User: The target is primosomal replication protein N from Sutterellaceae, possibly one domain of it.
Target sequence: MNELVLDGEIIRSEEPRFTPSGLQVFEGILHHSGEVREAGGMRRLNFETLVVAYGEVAAKLYQLPLPARITLKGYITPRSSRTQRLIVYITEFS
The starting binder is a 65-residue minibinder.
Starting sequence: GRRLVVKMFEVEINGKTYYYFVAYWQEEGEPPNDLDYEEVLNFRAAGSRAAAIAAFLAELKERLA

Backbone model:
Amino acid sequence: MNELVLDGEIIRSEEPRFTPSGLQVFEGILHHSGEVREAGGMRRLNFETLVVAYGEVAAKLYQLPLPARITLKGYITPRSSRTQRLIVYITEFS
Amino acid sequence: GRRLVVKMFEVEINGKTYYYFVAYWQEEGEPPNDLDYEEVLNFRAAGSRAAAIAAFLAELKERLA
């Protein structure tokens, strides 16, 4: 299982792109700020991550006036075997 | 070996026509994986079809130089 739910603010998007078969690609930066409860205490979180989406989800993301607050569902993996940098892939959002 | 493949997509957004180009290396005649392919250039231009193609080719030439 590789599934995550994350809320945050899309603060930047790259120029629209298309794959070889014509699938639209969204690339951007999501900023998360929040807190989690762990081991009886609170941990503050503040970070940015690359987010990527394809197809209809990508098209919808490009229509958002930025900055935009969303809650996403997706999965996490490096872009390729050539890097350890994790990217969040958005499969749906609200 | 590999060969350079170029595809162009004509898209209308809010009444305006855009031309999107994808240039990529294709190995051994295999179709590309949309989620993992060897991209050389992804490019967008507006205006006439001829102007968009000329702009793309100029950028591609610089990228391959």
In this document, structures and binding effects alike are inferred by computation; none has been observed in an experiment. Trial 1 is a single mutation on the binder's first strand, Val11→Tyr. How does it do?

Expert: It is more likely to bind than the starting design, by the model, so it becomes the template. The binder's Val11 only grazes the target's Phe18. Tyr11 packs against both Pro16 and Phe18 of the target. A likely reason is size: the larger, aromatic side chain covers more of this greasy patch. Nearby contacts also shift, with the binder's Asn42 losing its hold on the target's Arg17 and Phe18.

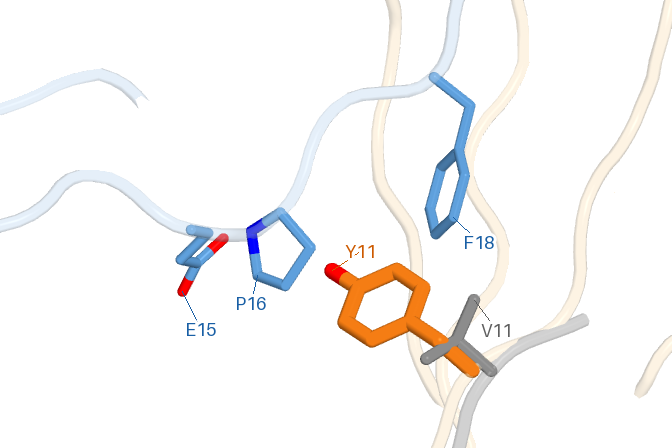
Close-up of Val11→Tyr, with the old side chain in gray, the new one in orange and the target's Glu15, Pro16 and Phe18 in blue. These views use one predicted model apiece and draw its polar contacts as dashes; the text follows the consensus of the predictions, so the two can differ.

User: Trial 2 puts three mutations on that template: Pro32→Ile and Leu35→Phe in a loop, and Asn42→Glu on the third strand. What happens?

Expert: There is another predicted gain, and all three mutations carry forward into the template. Ile32 still packs on the target's Pro20, as Pro32 does, and Phe35 still packs on the target's Tyr54, as Leu35 does. The visible change is at position 42, where Asn42 lightly touches the target's Arg17 and Glu42 forms a salt bridge with it. Opposite charges suit each other there, but the trial can't say which mutation brings the gain.

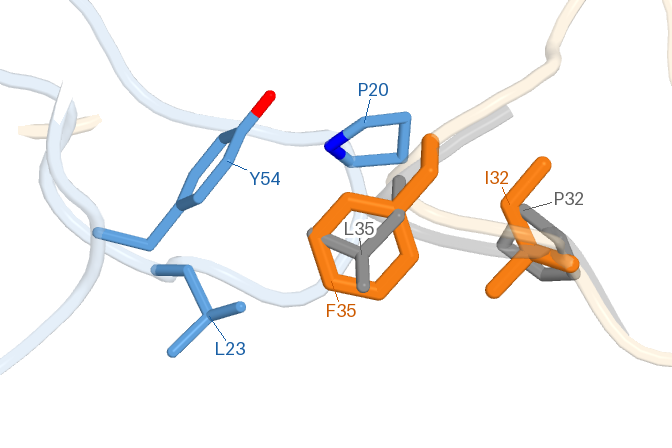
Close-up of Leu35→Phe and Pro32→Ile, with the target's Pro20, Leu23 and Tyr54.

User: Trial 3 combines Tyr20→His and Val22→Ala on the second strand with Phe35→Trp in the loop. Better or worse than the template?

Expert: Much less likely to bind, by the model, so the template stays. In the template, the binder's Tyr20 packs on the target's Arg17 and Phe18, Val22 lightly touches Phe18 and Pro20, and Phe35 covers Tyr54. With the three mutations together, the model finds no placement it trusts, so there are no new contacts to compare. Histidine and alanine are both smaller than what they replace, which may weaken the packing, but the blame can't be divided.

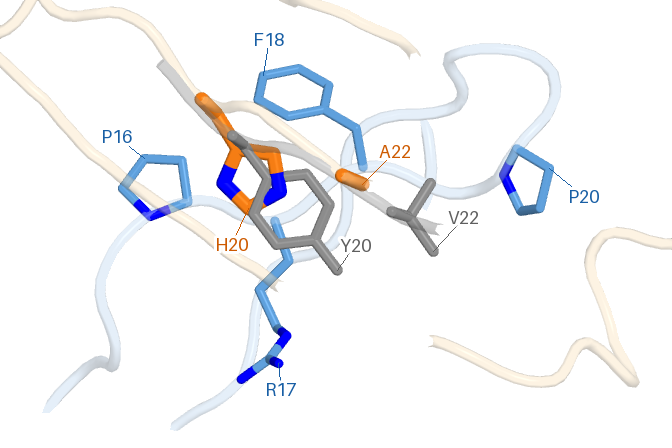
Close-up of Tyr20→His and Val22→Ala, with the target's Pro16, Arg17, Phe18 and Pro20.

User: Trial 4 is Arg63→Lys, on the binder's helix. Does that matter?

Expert: Hardly at all: the prediction is level with the template, which is kept unchanged. Neither Arg63 nor Lys63 has a steady contact with the target. The mutation also preserves the positive charge, so a flat result is what one would expect away from the interface.

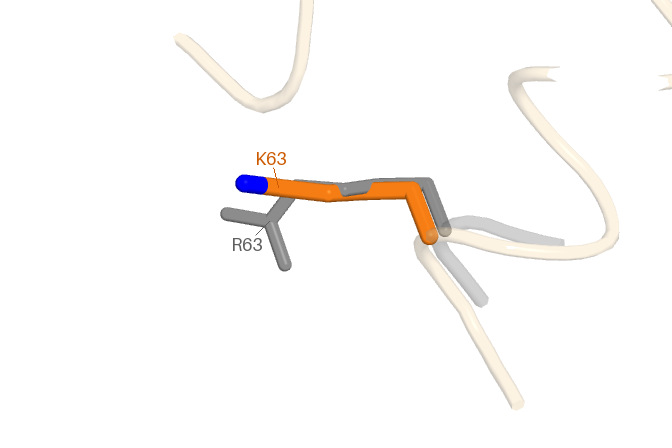
Close-up of Arg63→Lys on the binder's helix, where no target residue is close enough to be drawn.

User: Trial 5 goes back to the loop with Asp34→Gly alone. What does the model say?

Expert: It predicts a large loss, and the template stands. The binder's Asp34 hydrogen-bonds to the target's Thr19 and Ser21, including the backbone of Ser21, and packs on both residues. Glycine has no side chain to do any of this. Losing those polar contacts is the probable cause, though the model no longer gives a dependable pose in which to check it.

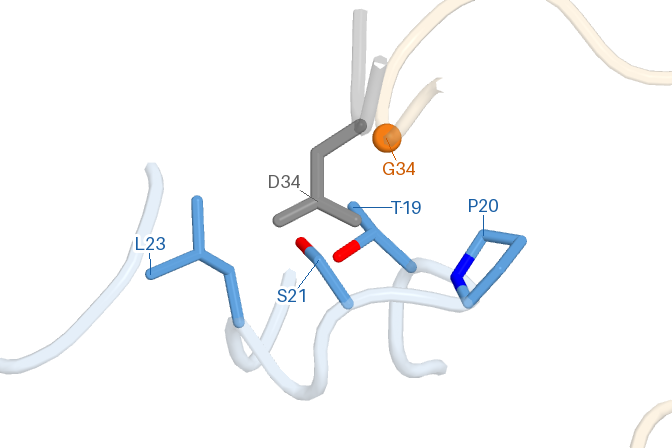
Close-up of Asp34→Gly, with the target's Thr19, Pro20, Ser21 and Leu23.

User: Trial 6 is Tyr37→Lys, in the same loop. Does a positive charge work there?

Expert: Not according to the model, which makes it far less likely to bind; the template is unchanged. Tyr37 packs on the target's Pro20, and Lys37 still does. The binder's Ile32 even picks up a contact with the target's Ser21. The contact list therefore doesn't show the damage. One inference is that a charged, flexible chain is a poorer partner for proline than an aromatic ring.

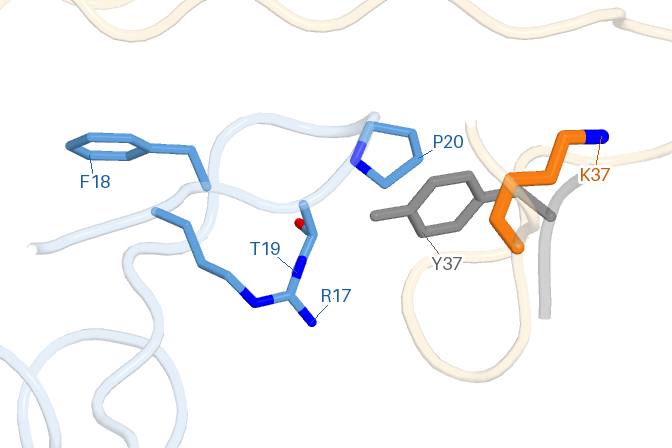
Close-up of Tyr37→Lys, with the target's Arg17, Phe18, Thr19 and Pro20.

User: Trial 7 changes three tyrosines at once: Tyr20→Trp and Tyr24→Met on the second strand, and Tyr37→Met in the loop. How does the set compare with the template?

Expert: The predicted loss is large, and none of the three is kept. In the template, Tyr20 packs on the target's Arg17 and Phe18, while Tyr24 and Tyr37 both lean on Pro20. The model has no reliable pose for the triple mutant, so the fate of each contact is unknown. Two aromatic rings facing Pro20 are gone, which may contribute, but the trial doesn't separate that from the bulkier tryptophan at position 20.

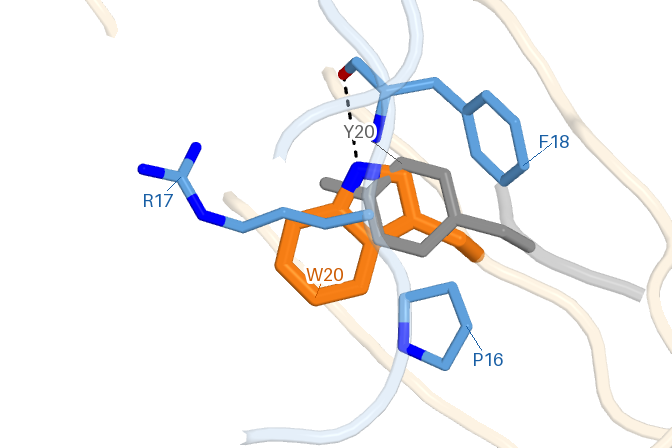
Close-up of Tyr20→Trp, with the target's Pro16, Arg17 and Phe18.

User: Trial 8 has Tyr11→Val on the first strand, with Glu42→Tyr and Arg44→Phe on the third. What is the verdict?

Expert: Far less likely to bind than the template, by the model, so nothing carries forward. Val11 keeps the target's Phe18 but gives up Pro16. Tyr42 packs on the target's Arg17 and hydrogen-bonds to the backbone of Pro16 and Arg17, yet Glu42's salt bridge with Arg17 is lost. Phe44 still packs on the target's Glu15 but can't replace Arg44's salt bridge to it. Lost charge pairing is a plausible reason, shared among mutations that aren't isolated here.

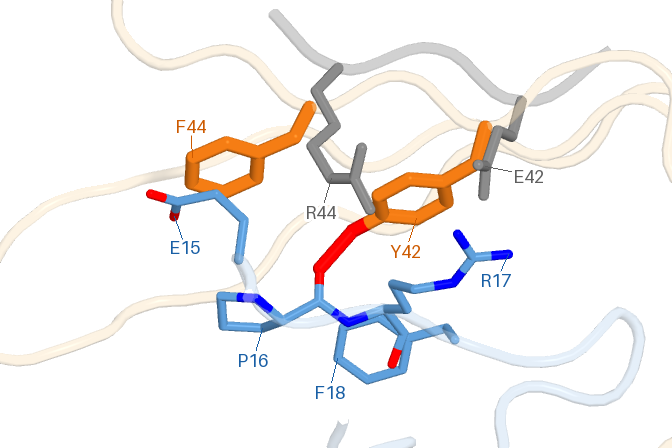
Close-up of Arg44→Phe and Glu42→Tyr, with the target's Glu15, Pro16, Arg17 and Phe18.

User: Trial 9 tests one of those by itself: Glu42→Tyr. Where does it land?

Expert: It is less likely to bind, by the model, a plain loss rather than a large one, and Glu42 stays in the template. Tyr42 packs on the target's Arg17 and hydrogen-bonds to the backbone of Pro16 and Phe18. In exchange, the salt bridge with Arg17 disappears, as do hydrogen bonds from the binder's Lys7 and Arg44 to the target's backbone. The likeliest reason is that a neutral side chain answers Arg17's positive charge less well.

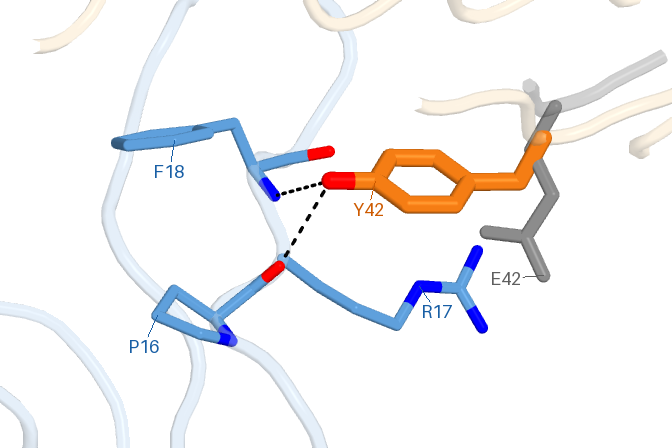
Close-up of Glu42→Tyr, with the target's Pro16, Arg17 and Phe18.

User: Trial 10 is Tyr20→Ile, also alone, on the second strand. Is a greasy side chain enough there?

Expert: The model says no, with a large predicted loss; Tyr20 remains in the template. Ile20 packs on the target's Pro16 and Phe18, whereas Tyr20 packs on Arg17 and Phe18. The binder's Glu42 gains some packing on Arg17, but that doesn't make up the difference. Isoleucine lacks the aromatic ring that can lie against Arg17, which may be what counts.

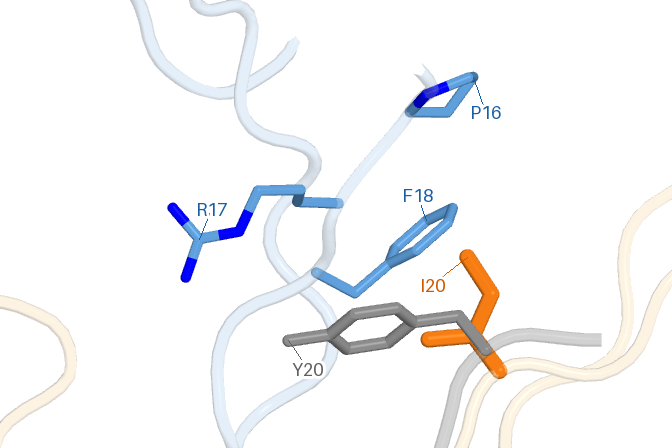
Close-up of Tyr20→Ile, with the target's Pro16, Arg17 and Phe18.

User: Trial 11 joins Tyr11→Thr on the first strand to Asp34→Asn and Tyr37→Trp in the loop. Do these milder swaps hold up?

Expert: They don't: the model makes the design much less likely to bind, and the template is retained. Most direct contacts survive. Thr11 still touches the target's Pro16 and Phe18, Asn34 keeps its hydrogen bonds to Thr19 and Ser21, and Trp37 stays on Pro20. Elsewhere, the binder's Arg44 loses its salt bridge with the target's Glu15. That seems too little to explain so large a drop, and the trial doesn't show which mutation is responsible.

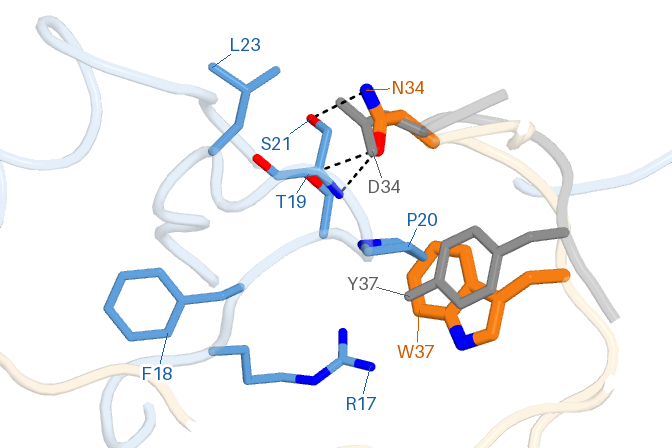
Close-up of Asp34→Asn and Tyr37→Trp, with the target's Arg17, Phe18, Thr19, Pro20, Ser21 and Leu23.

User: Trial 12 is Phe35→Val, a single mutation in the loop. What does it do?

Expert: It brings a large predicted loss, so Phe35 stays. Phe35 packs on the target's Tyr54, while Val35 scarcely reaches it. The salt bridge between the binder's Glu42 and the target's Arg17 also drops out. Valine is smaller and has no ring, so poorer cover of Tyr54 is a reasonable explanation.

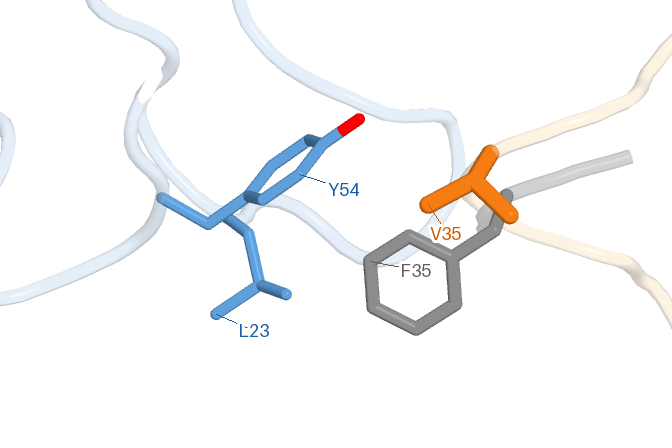
Close-up of Phe35→Val, with the target's Leu23 and Tyr54.

User: Trial 13 takes Phe9→Val and Tyr11→Val on the first strand together with Tyr24→Trp on the second. How does that compare?

Expert: Much less likely to bind than the template, by the model, and all three are dropped. Val9 keeps the target's Phe18 but loses Gly22, and Val11 keeps Phe18 but loses Pro16. Trp24 packs on Pro20 just as Tyr24 does. A new salt bridge, from the binder's Asp36 to the target's Arg82, doesn't rescue the design. Two smaller side chains on the first strand probably cover less surface, though neither is tested alone here.

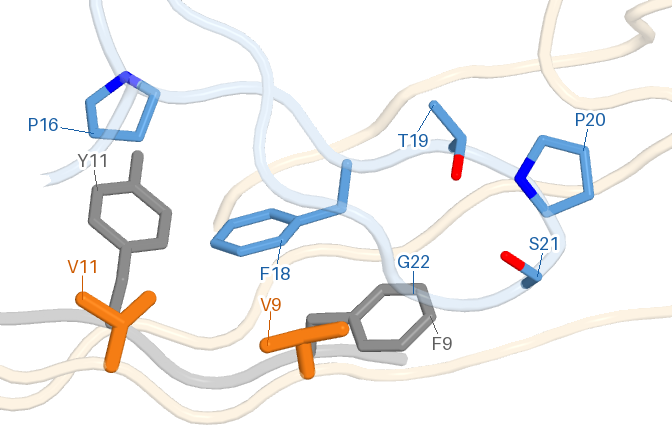
Close-up of Phe9→Val and Tyr11→Val, with the target's Pro16, Phe18, Thr19, Pro20, Ser21 and Gly22.

User: Trial 14 has Phe9→Val again, now with Tyr20→Phe on the second strand and Tyr37→His in the loop. Any better?

Expert: No, this is another large predicted loss against the template, which doesn't change. Val9 again misses the target's Gly22. Phe20 packs on Arg17 and Phe18 as Tyr20 does, and His37 stays against Pro20. The binder's Lys7 loses its hydrogen bond to the backbone of Pro20. The smaller side chain at position 9 may play a part, but the contacts don't settle how much each mutation costs.

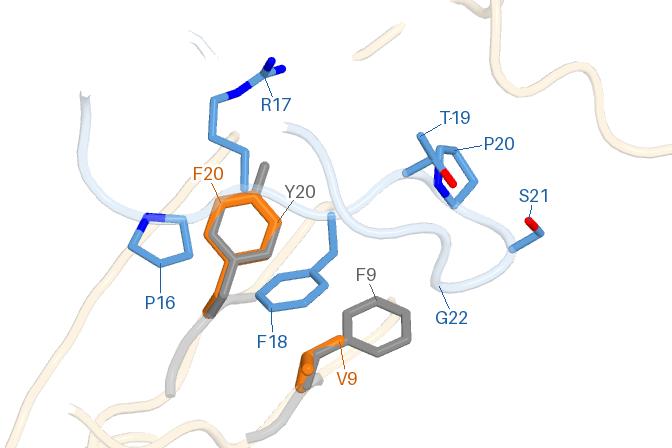
Close-up of Tyr20→Phe and Phe9→Val, with the target's Pro16, Arg17, Phe18, Thr19, Pro20, Ser21 and Gly22.

User: Trial 15 uses Phe9→Gln, Tyr20→Ile and Tyr37→Val, at the same three positions. What is the prediction?

Expert: Binding becomes far less likely, by the model, and the template holds. Three aromatic side chains leave at once: Phe9 from the target's Phe18 and Gly22, Tyr20 from Arg17 and Phe18, and Tyr37 from Pro20. No trustworthy pose replaces them. Tyr20→Ile is already costly alone in trial 10, so it may well contribute; the shares of the other two remain unknown.

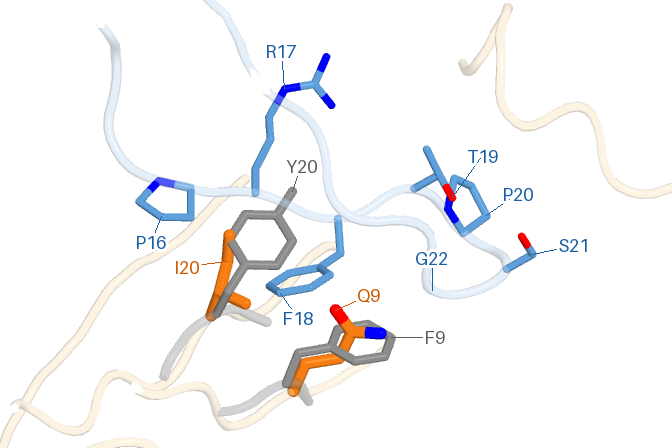
Close-up of Phe9→Gln and Tyr20→Ile, with the target's Pro16, Arg17, Phe18, Thr19, Pro20, Ser21 and Gly22.

User: Trial 16 is Phe9→Leu on the first strand, with Ile32→Phe and Asp34→Ser in the loop. Does it keep pace with the template?

Expert: It falls well behind, with a large predicted loss, and the template is kept. The binder's Phe9 packs on the target's Phe18 and Gly22, Ile32 on Pro20, and Asp34 bonds to Thr19 and Ser21. The model offers no firm pose for the mutant, so what replaces those contacts can't be read. Serine is shorter than aspartate and uncharged, which could weaken the polar grip, but the other two mutations may matter as much.

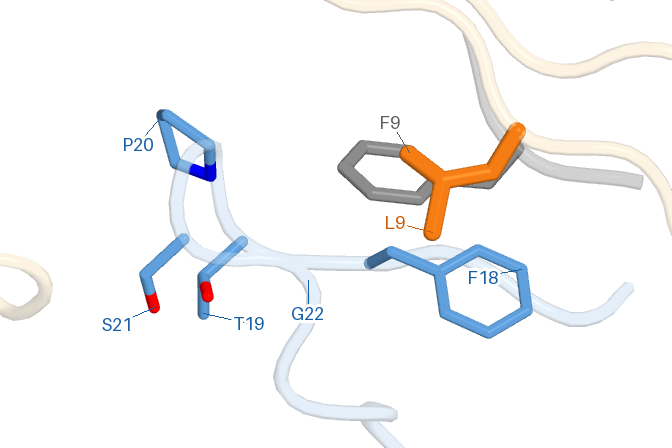
Close-up of Phe9→Leu, with the target's Phe18, Thr19, Pro20, Ser21 and Gly22.

User: Trial 17 combines Phe9→Tyr, Val22→Thr and Glu42→Ser, one on each strand. Where does that leave the design?

Expert: Less likely to bind than the template, by the model, though the loss isn't among the large ones. Tyr9 keeps the packing on the target's Phe18 and Gly22 and adds hydrogen bonds to the backbone of Pro20 and Gly22. Thr22 barely brushes Phe18, much as Val22 does. Ser42, however, has no steady contact, so the salt bridge to Arg17 is gone. That lost charge pair is a likely contributor, in line with trial 9, but it isn't isolated.

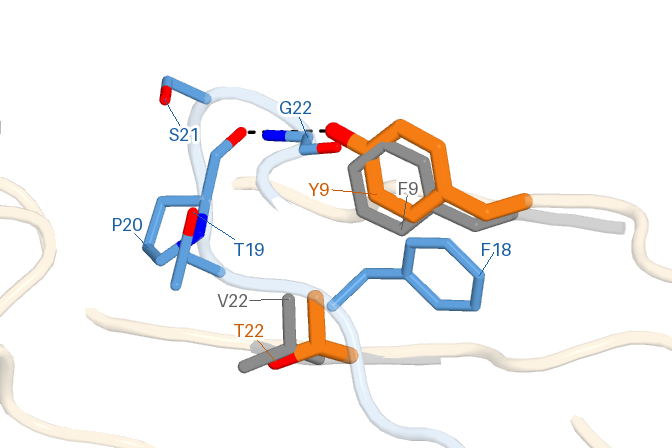
Close-up of Phe9→Tyr and Val22→Thr, with the target's Phe18, Thr19, Pro20, Ser21 and Gly22.

User: Trial 18 brings back Asp34→Gly, this time with Val5→Ile on the first strand and Pro31→Glu in the loop. Same result as in trial 5?

Expert: No, this time there is a predicted gain, and the triple mutant becomes the template. Gly34 only skims the target's Thr19 and Pro20, and neither position 5 nor position 31 has a steady contact before or after. The rest of the interface rearranges. The binder's Phe35 leaves the target's Tyr54 for Arg17, Phe18, Thr19 and Val25. Ile13 packs on Tyr62, and the backbones of Glu12 and Asn14 hydrogen-bond to Gln63. These new contacts may repay the loss of Asp34's, but the contacts don't show why the combination succeeds where Asp34→Gly alone fails.

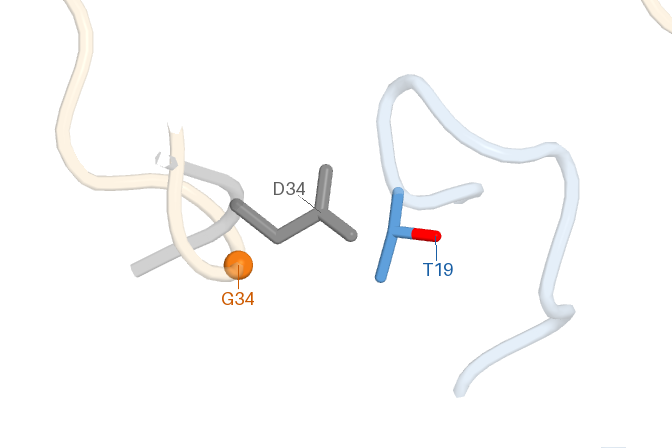
Close-up of Asp34→Gly, with the old binder laid onto the new pose and the target's Thr19.

User: Trial 19 is Phe35→Tyr on this new template. Does the extra hydroxyl help?

Expert: The model predicts a large loss, so Phe35 stays. Tyr35 packs on the target's Arg17, Val25, Tyr54 and Arg79 and hydrogen-bonds to Glu27 and Arg79. It gives up Phe18 and Thr19, and the binder's Tyr24 comes off Pro20. More polar contacts thus come with a worse prediction. Perhaps the polar hydroxyl suits the greasy part of this site poorly, but the contacts alone don't prove it.

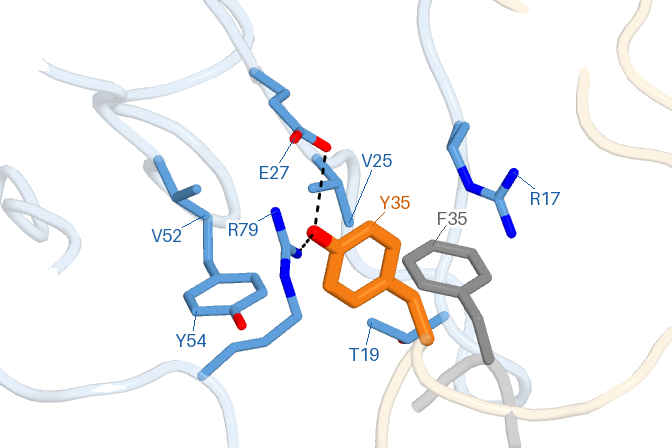
Close-up of Phe35→Tyr, with the target's Arg17, Thr19, Val25, Glu27, Val52, Tyr54 and Arg79.

User: Which design is the overall best, then?

Expert: The one from trial 18, which is far more likely to bind than the starting design, by the model. It carries Val5→Ile, Val11→Tyr, Pro31→Glu, Pro32→Ile, Asp34→Gly, Leu35→Phe and Asn42→Glu.
Final sequence: GRRLIVKMFEYEINGKTYYYFVAYWQEEGEEINGFDYEEVLEFRAAGSRAAAIAAFLAELKERLA

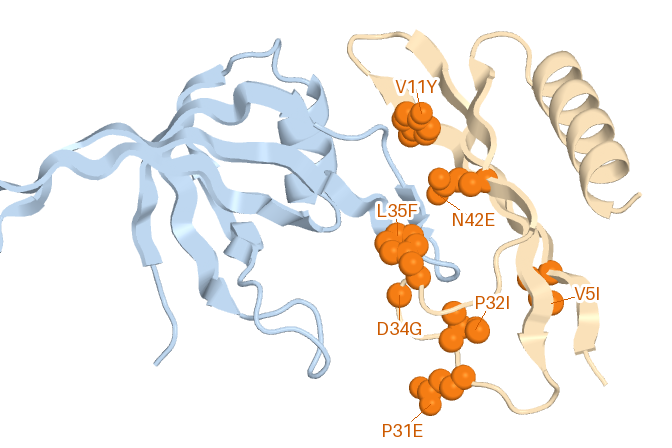
The whole final complex, with the target in pale blue, the binder in pale orange and the side chains that differ from the start as orange spheres.

User: What does this target want from a binder?

Expert: The predictions favor a mostly aromatic surface laid over the target's stretch from Glu15 to Gly22, with charges placed to match. At position 11, tyrosine is preferred to valine, and it covers the target's Pro16 and Phe18. At position 20, tyrosine suits Arg17 and Phe18, and isoleucine alone is costly. Phenylalanine at position 35 is favored over valine and, in the final setting, over tyrosine.

Position 37 sits on the target's Pro20, where tyrosine is favored and lysine is costly alone. Phe9 and Tyr24 look worth keeping too, but their replacements are only tried in company, so that advice is weaker. Ile32 also rests on Pro20 and arrives in a successful group, without separate proof of its worth.

Near the target's Arg17, the predictions favor a negative charge: Glu42 makes a salt bridge there, and tyrosine in its place is worse. Arg44 faces Glu15 and bonds to the backbone of Pro16, though it also sits close to the like-charged Arg17, and its replacement is never tested alone.

Position 34 depends on its surroundings. Aspartate is strongly preferred to glycine in the earlier template, yet glycine belongs to the best design alongside two other mutations. What to avoid, on these predictions, is trimming the aromatic side chains, removing the charge that faces Arg17, or assuming that an added hydrogen bond means better binding.